Stepwise changes to a minibinder against a PRC-barrel protein

The target was a PRC-barrel domain-containing protein from the TACK group, possibly a single domain of it.

Target sequence: MARFSVDRLANMPVVTDKGIMLGEIVDLIIDELTGKITYIVVKKAKGSAESFLQKLRHDKEGNALLPYASIKYITEMVVVDEKYLRIQASRST

Starting 86-residue binder: GPIFLLPTDDGVRIFIDGETFRDDPDGRGFRAALARSGIPADRARVVIIDHEISPERRAALIATARRNGVRNVVVRAPDPDLLPRQ

The predicted pose of the binder on its target:
């Protein structure tokens, strides 16, 4: 069983399953009551302009918050479900 | 950094240092990504993301990298143990 460290996850590229580069992981958000990961914090790729990405929640540094549940799989990239994100973005304020 | 090859429904996406290239039938996208890397082909690292692709498609991606002089070609399938369970 492979072990992830926080350092290994940092800077890992985040892409959609349709091939859109979103950026790289810079942090995780954990629900303090459950200890579960709720979001990955993504520094958006330079020049990213995808409308769904703009509609997701962002932190005060401008990083996008992607639901942990949107992750399809991890290799040396984090691959997220683009359909999931587009649905999430349509429901966000 | 490594050059990632992500097979998609409509082609292959090529990523290096946050830049994306789309491969074409004669491999010009891959060659452009390799040139962009600034790393000689014999020292470059190519990572092929093997999620639900056919053995034939996987072999073609490996051949493309090898044809362009890349020796360090790695195939990465998803490992469920790499995703923290909750």
């Amino acid at each position: 069983m492979a072990r992830f460290s926080v350092d290994r996850l940092a800077n890992m590229p985040v892409v959609t399953d349709k091939g859109i580069m979103l950026g790289e992981i810079v942090d995780l958000i954990i629900d303090e009551l459950t200890g579960k990961i709720t979001y990955i914090v993504v520094k958006k790729a330079k020049g990213s302009a995808e409308s769904f990405l703009q509609k997701l929640r962002h932190d005060k540094e401008g990083n996008a918050l992607l639901p942990y549940a949107s992750i399809k799989y991890i290799t040396e990239m984090v691959v997220v479900d683009e359909k999931y994100l587009r649905i999430q973005a349509s429901r966000s304020t | 950094g490594p050059i990632f090859l992500l097979p998609t429904d409509d082609g292959v996406r090529i990523f290096i240092d946050g830049e994306t290239f789309r491969d074409d039938p004669d491999g010009r996208g891959f060659r452009a990504a390799l040139a962009r890397s600034g790393i000689p082909a014999d020292r470059a690292r190519v990572v092929i993301i093997d999620h639900e692709i056919s053995p034939e498609r996987r072999a073609a991606l490996i051949a493309t990298a090898r044809r362009n002089g890349v020796r360090n070609v790695v195939v990465r399938a998803p490992d469920p143990d790499l995703l923290p369970r909750q």

All structures and shifts in binding described here were computed, not measured.

In the first step, with His51Gly and Gln86Tyr installed, the binder was predicted to be inferior to the starting design, which remained the current lead. Gly51 had no side chain to replace the histidine's packing on target Tyr73. Tyr86 still met target Lys36, but lost the glutamine's contacts with Ile37 and Tyr68, including a hydrogen bond to the Ile37 backbone.

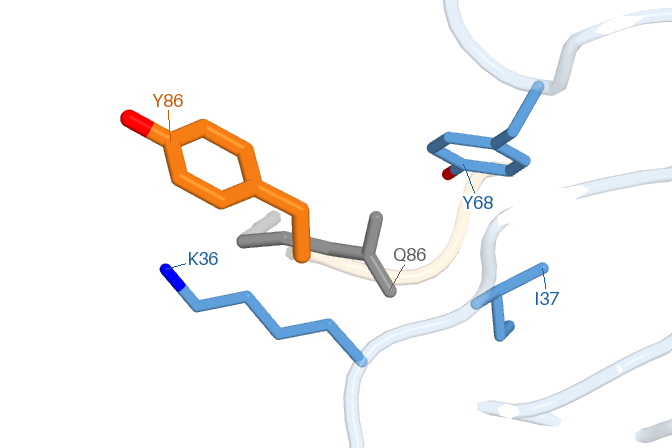
Gln86Tyr near target Lys36, Ile37 and Tyr68, with the old side chain gray, the new one orange and target residues blue. Each close-up shows one of several predicted models, with close polar atoms joined by dashes; the text counts only contacts that most of the models share.

What Thr20Pro and Ala65Leu did to predicted binding was weaken it sharply. No reliable bound arrangement emerged. Binder Thr20 had only grazed target Gly19 and Met21, and the helical Ala65 had no consistent contact. Proline lacks a backbone NH and may have disturbed the strand holding position 20.

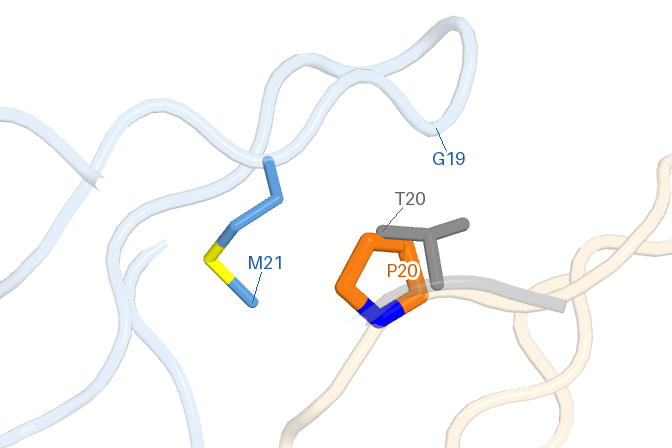
Thr20Pro beside target Gly19 and Met21.

Ala77Leu with Leu82Val appeared in the model to impair binding severely, leaving the binder's placement uncertain. Both sat in the binder's C-terminal loop, where Ala77 had brushed target Thr75 and Leu82 had rested on target Phe4. The shorter, branched valine may have reached the target poorly.

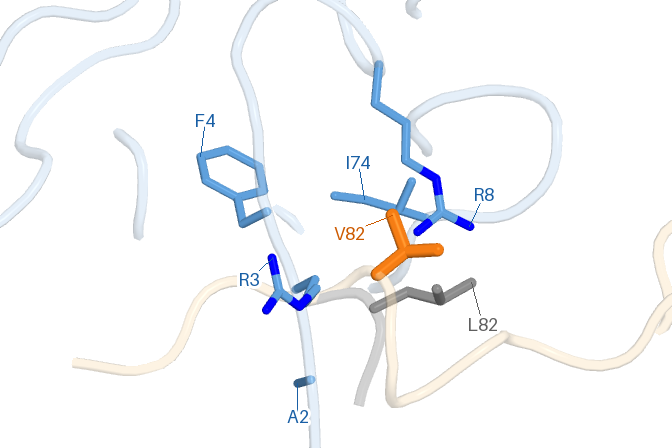
Leu82Val with target Phe4, Arg8 and Ile74.

For the binder carrying Asp9Trp and Gln86Leu, computed association was strongly disfavored relative to the current lead. No dependable complex was found. Tryptophan could not reproduce the salt bridge from binder Asp9 to target Lys18, nor could a leucine side chain hydrogen bond to target Ile37.

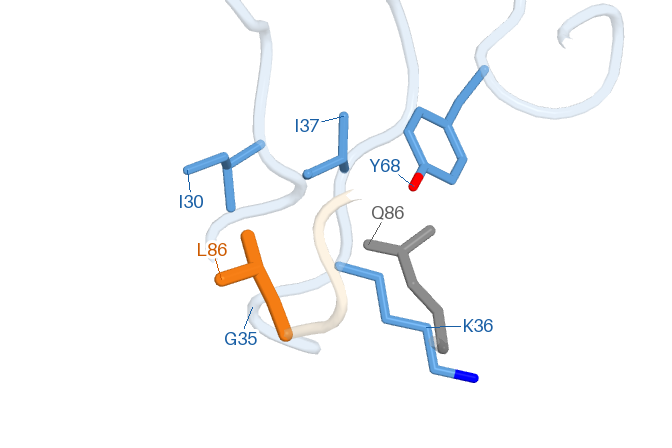
Gln86Leu laid onto the earlier design's pose, near target Lys36, Ile37 and Tyr68.

Once Pro78Asp and Leu83Met were introduced, the binder was expected to bind more loosely. Asp78 kept target Tyr73 and hydrogen bonded to the Ile74 backbone, but gave up packing on Thr75. Met83 retained target Ile71 and Ile74 without Tyr68, and binder Phe4 left target Pro13. The added hydrogen bond apparently did not repay the lost nonpolar contact.

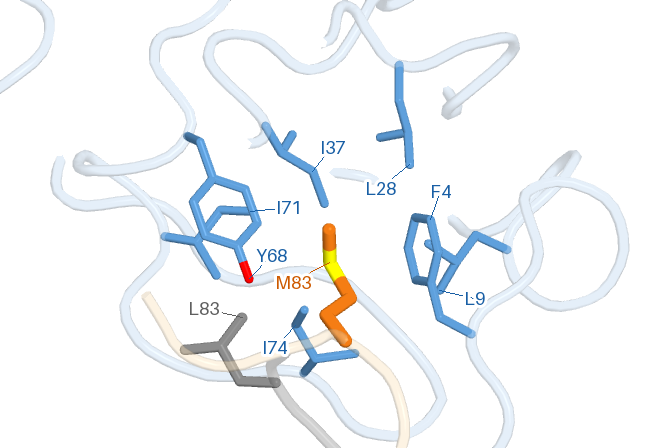
Leu83Met among target Tyr68, Ile71 and Ile74.

The model said Arg13His and Ala77Val strengthened the interface, and this variant became the current lead. The contacts offered little explanation. His13, on the binder's second strand, lay against target Gly19 as arginine had, Val77 still only skimmed target Thr75, and binder Pro84 lost its packing on target Ile37. Removing a positive charge near target Lys18 might have helped.

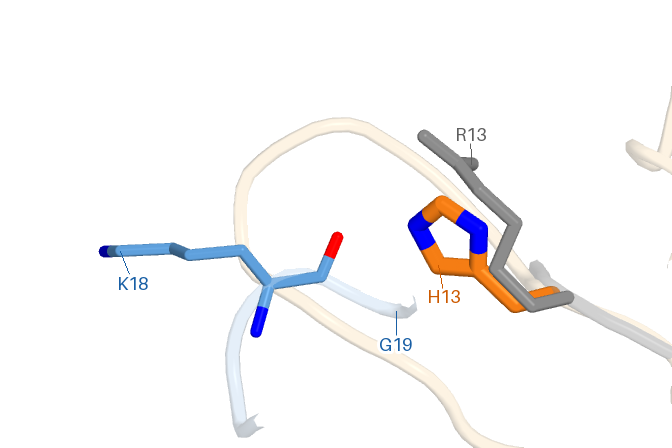
Arg13His next to target Lys18 and Gly19.

With Val47Tyr and His51Met in place, the binder was predicted to be far inferior. The new residues kept their respective target partners, Glu76 and Tyr73, and binder Thr8 picked up target Lys18. However, binder Arg45 lost its salt bridge to target Glu76, and binder Ile49 came away from target Tyr73 and Thr75. A bulky tyrosine on the fourth strand may have pushed its neighbors off the target.

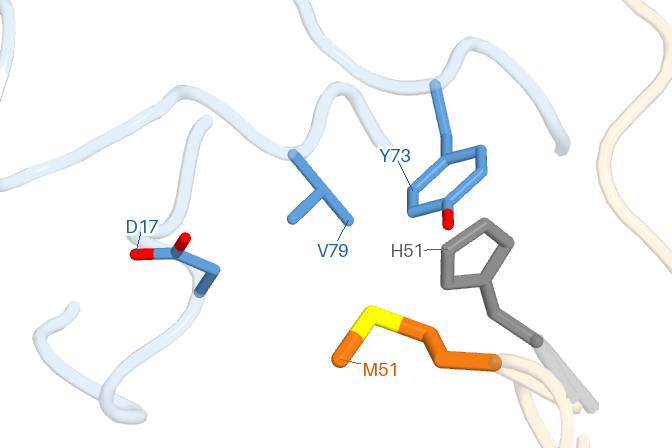
His51Met near target Asp17, Tyr73 and Val79.

The modelled effect of Ile49Phe and Val77Leu was to weaken binding greatly, with no trustworthy placement of the binder. Binder Ile49 had started out against target Tyr73, Thr75 and Met77, where a rigid aromatic ring may not have fitted. Leu77 had now featured in two poor variants, though never alone.

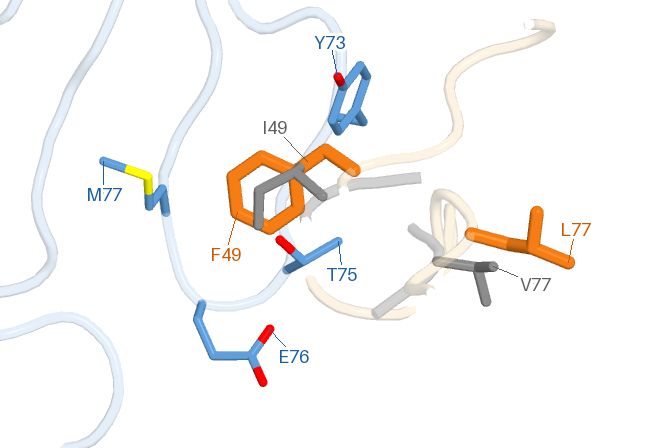
Ile49Phe and Val77Leu facing target Tyr73, Thr75, Glu76 and Met77.

Thr8Arg with Asp79Ile appeared to impair predicted binding heavily, and the complex was left unresolved. Binder Thr8 had only brushed target Asp17, whereas binder Asp79 had made a backbone-to-backbone hydrogen bond with target Ile74. That bond needs no particular side chain, but a branched isoleucine may have altered the loop shape supporting it.

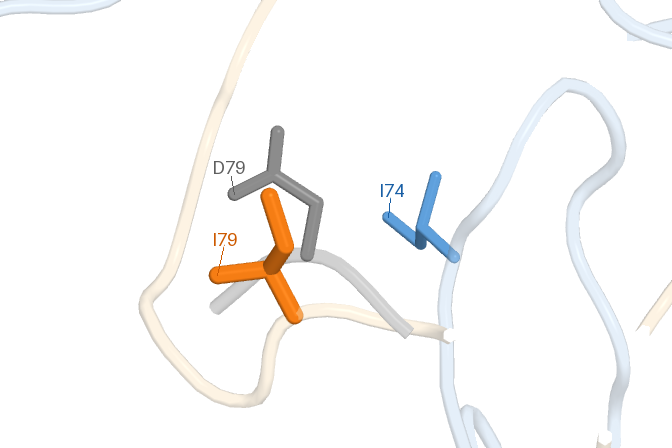
Asp79Ile laid onto the earlier design's pose, beside target Ile74.

For the variant with Thr20Ser and Leu83Glu, association was computed to be less favorable. Ser20 remained peripheral. Glu83 abandoned the leucine's packing on target Tyr68, Ile71 and Ile74, as might be expected of a charge at a nonpolar patch. Binder Pro84 traded its hydrogen bond to target Tyr68 for packing, while binder Gln86 lost target Lys36 and its hydrogen bond to Ile37.

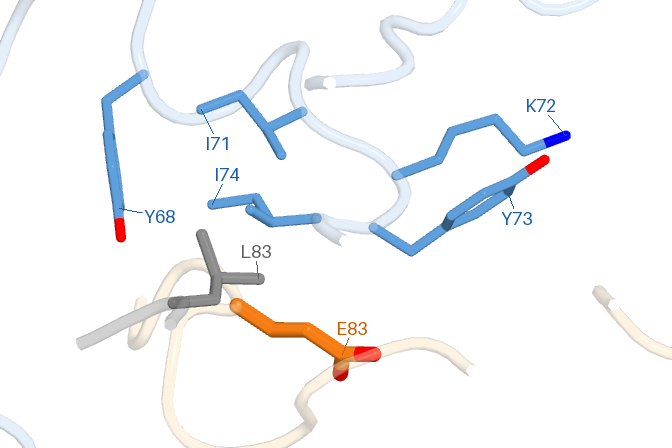
Leu83Glu with target Tyr68, Ile71, Lys72, Tyr73 and Ile74.

After Pro78Leu and Leu82Gln were made, the binder was expected to bind much more loosely. No convincing bound structure was obtained. Binder Pro78 had lain on target Tyr73 and Thr75, and Leu82, in the current lead, on target Ile74. Losing both proline's rigidity and a nonpolar contact may have unsettled the loop.

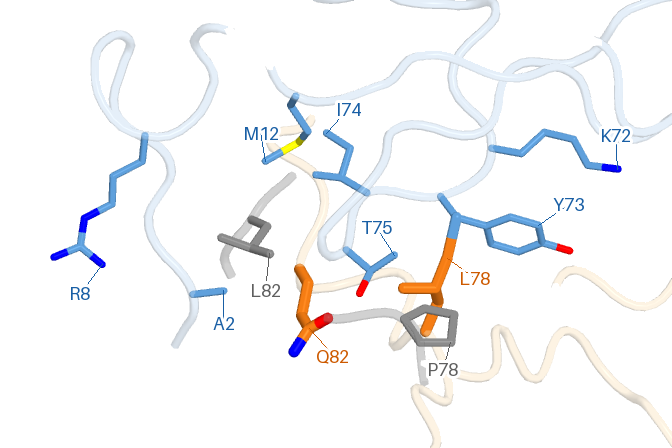
Pro78Leu and Leu82Gln near target Tyr73, Ile74 and Thr75.

According to the model, Arg76Val and Leu83Ser weakened the interface substantially. Val76, on the binder's fifth strand, kept target Thr75 but lost the arginine's packing and salt bridge with target Glu76. Ser83 hydrogen bonded to the target Ile74 backbone but was probably too small to cover the nonpolar patch. Despite some new packing elsewhere, binder Pro84 lost target Phe4 and its hydrogen bond to Tyr68.

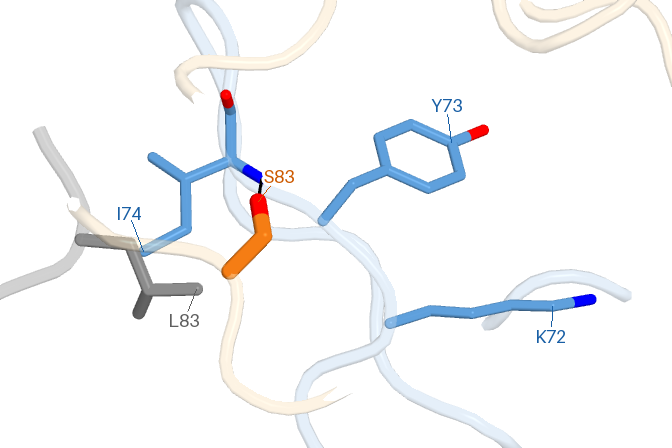
Leu83Ser near target Lys72, Tyr73 and Ile74, with the old binder laid onto the new pose.

With Gly18Glu and Val77Phe installed, the binder was predicted to be superior, and it became the current lead. Binder Gly18, in a loop, had hardly reached target Met21. Glutamate extended to target Ala45 and hydrogen bonded to the Lys46 backbone, while binder His13 gained packing on target Lys18. Phe77 only grazed target Ile74 and Thr75, so position 18 seemed the likelier contributor, although the two were not separated.

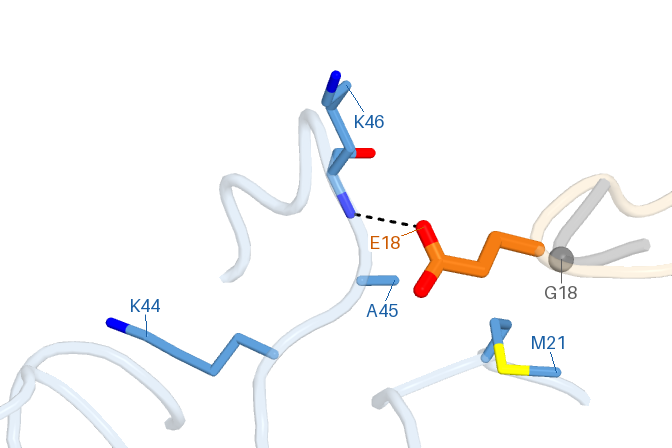
Gly18Glu with target Met21, Lys44, Ala45 and Lys46.

What Leu82Gln and Arg85Val did to computed binding was weaken it. Binder position 85 had no consistent contact with either side chain. Gln82 gave up the leucine's packing on target Ile74 and merely brushed target Phe4. Although binder Pro78 gained contact with target Thr75, the result suggested that position 82 preferred a nonpolar residue.

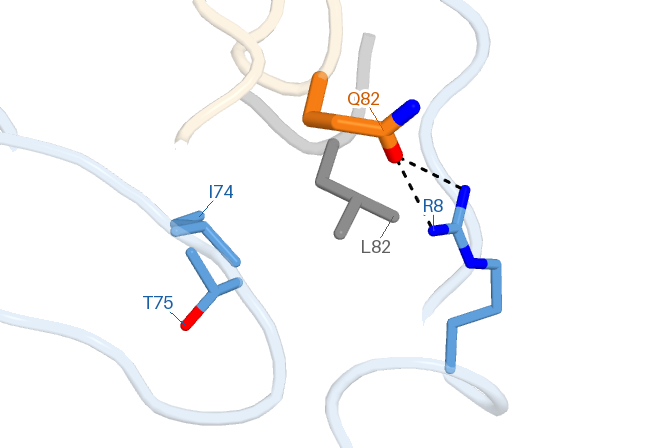
Leu82Gln near target Arg8, Ile74 and Thr75.

Glu18Gly with His51Tyr appeared in the model to impair binding markedly. Restoring glycine removed the contacts with target Ala45 and Lys46, and binder His13 slipped off target Lys18. Tyr51 added target Lys72 alongside Tyr73, without rescuing the design. This supported keeping a side chain at binder position 18, though the tyrosine may have carried its own cost.

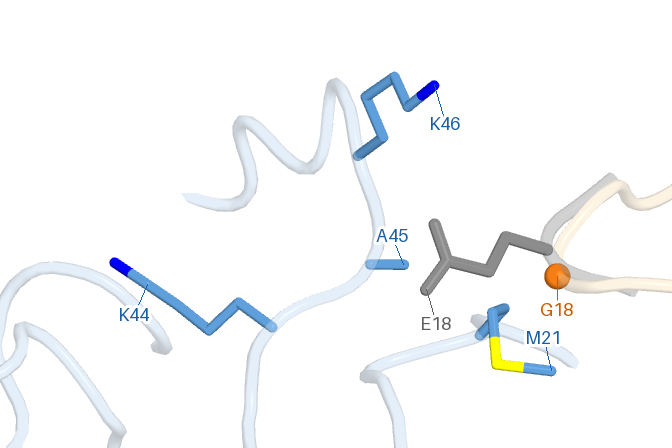
Glu18Gly with target Met21, Lys44, Ala45 and Lys46.

For the binder carrying Glu18Gln and Arg76Ser, predicted association was favored over the current lead, which it replaced. The neutral Gln18 lost the hydrogen bond to target Lys46 but lay against both Met21 and Ala45. Ser76 exchanged the salt bridge with target Glu76 for a hydrogen bond to its backbone, something a valine side chain could not offer. Binder Pro78 also packed on target Thr75. The arginine's salt bridge was therefore dispensable in this combination.

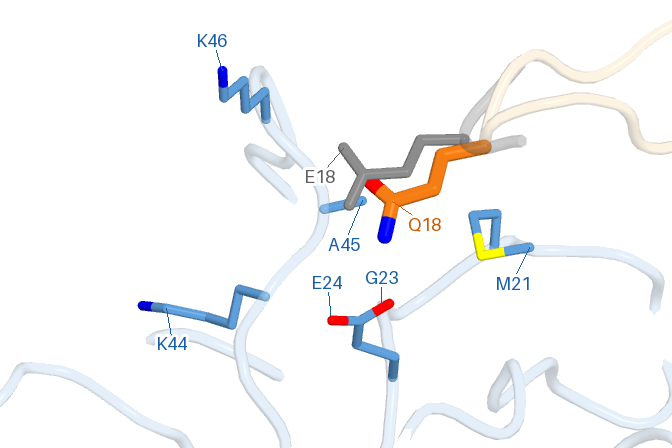
Glu18Gln near target Met21, Glu24, Ala45 and Lys46.

Once Pro78Ser and Pro84Glu were introduced, the binder was expected to bind far more loosely. Ser78 only skimmed target Tyr73, Ile74 and Thr75. Glu84 made no lasting contact, forfeiting the proline's packing on target Phe4 and its backbone hydrogen bond to target Tyr68. The prolines had probably supplied both nonpolar surface and a stiff loop.

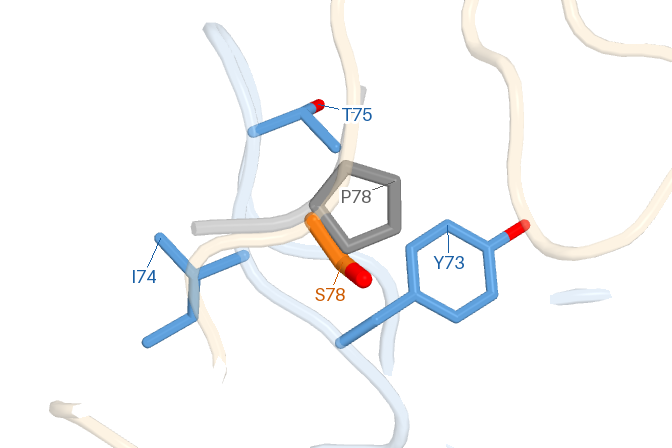
Pro78Ser beside target Tyr73, Ile74 and Thr75.

The best design overall combined Arg13His, Gly18Gln, Arg76Ser and Ala77Phe. It was predicted to bind far better than the starting design, with a confidently modelled interface.

Final sequence: GPIFLLPTDDGVHIFIDQETFRDDPDGRGFRAALARSGIPADRARVVIIDHEISPERRAALIATARRNGVRNVVVSFPDPDLLPRQ

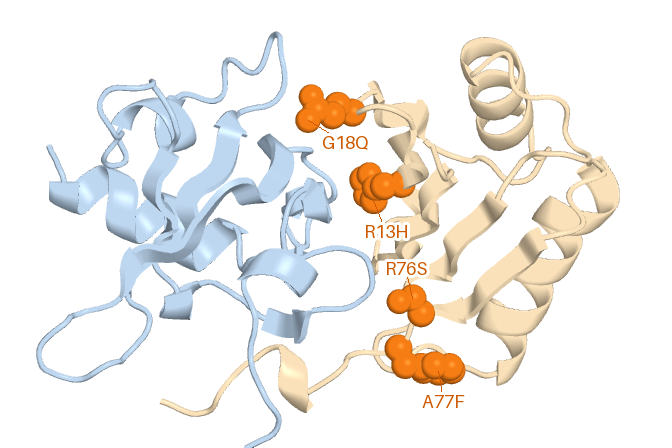
The final complex, with the target pale blue, the binder pale orange and the side chains that differ from the start as orange spheres.

The predictions favored a binder that covered the target's strand surfaces with nonpolar side chains. Binder Phe4 met target Pro13, Glu76 and Met77, and binder Phe15 met target Val15, Gly19, Met21 and Met77. Beside them, compact aliphatic residues at binder positions 47 and 49 and histidine at 51 lined target Tyr73 and Thr75 to Met77. The binder's C-terminal loop did best with prolines at 78 and 84 and leucines at 82 and 83, with Leu83 against target Tyr68, Ile71 and Ile74.

Among polar contacts, the predictions favored bonds to the target's backbone: binder His13 to Lys18, Ser76 to Glu76, Asp79 to Ile74 and Gln86 to Ile37. Binder Arg45 kept a salt bridge with target Glu76, and position 18 suited a long polar side chain reaching target Ala45. They disfavored aromatic bulk at binder positions 47 and 49, polar residues at 82 and 83, and replacement of either loop proline or Gln86. Because every step paired two changes, these preferences remained inferences about the individual positions.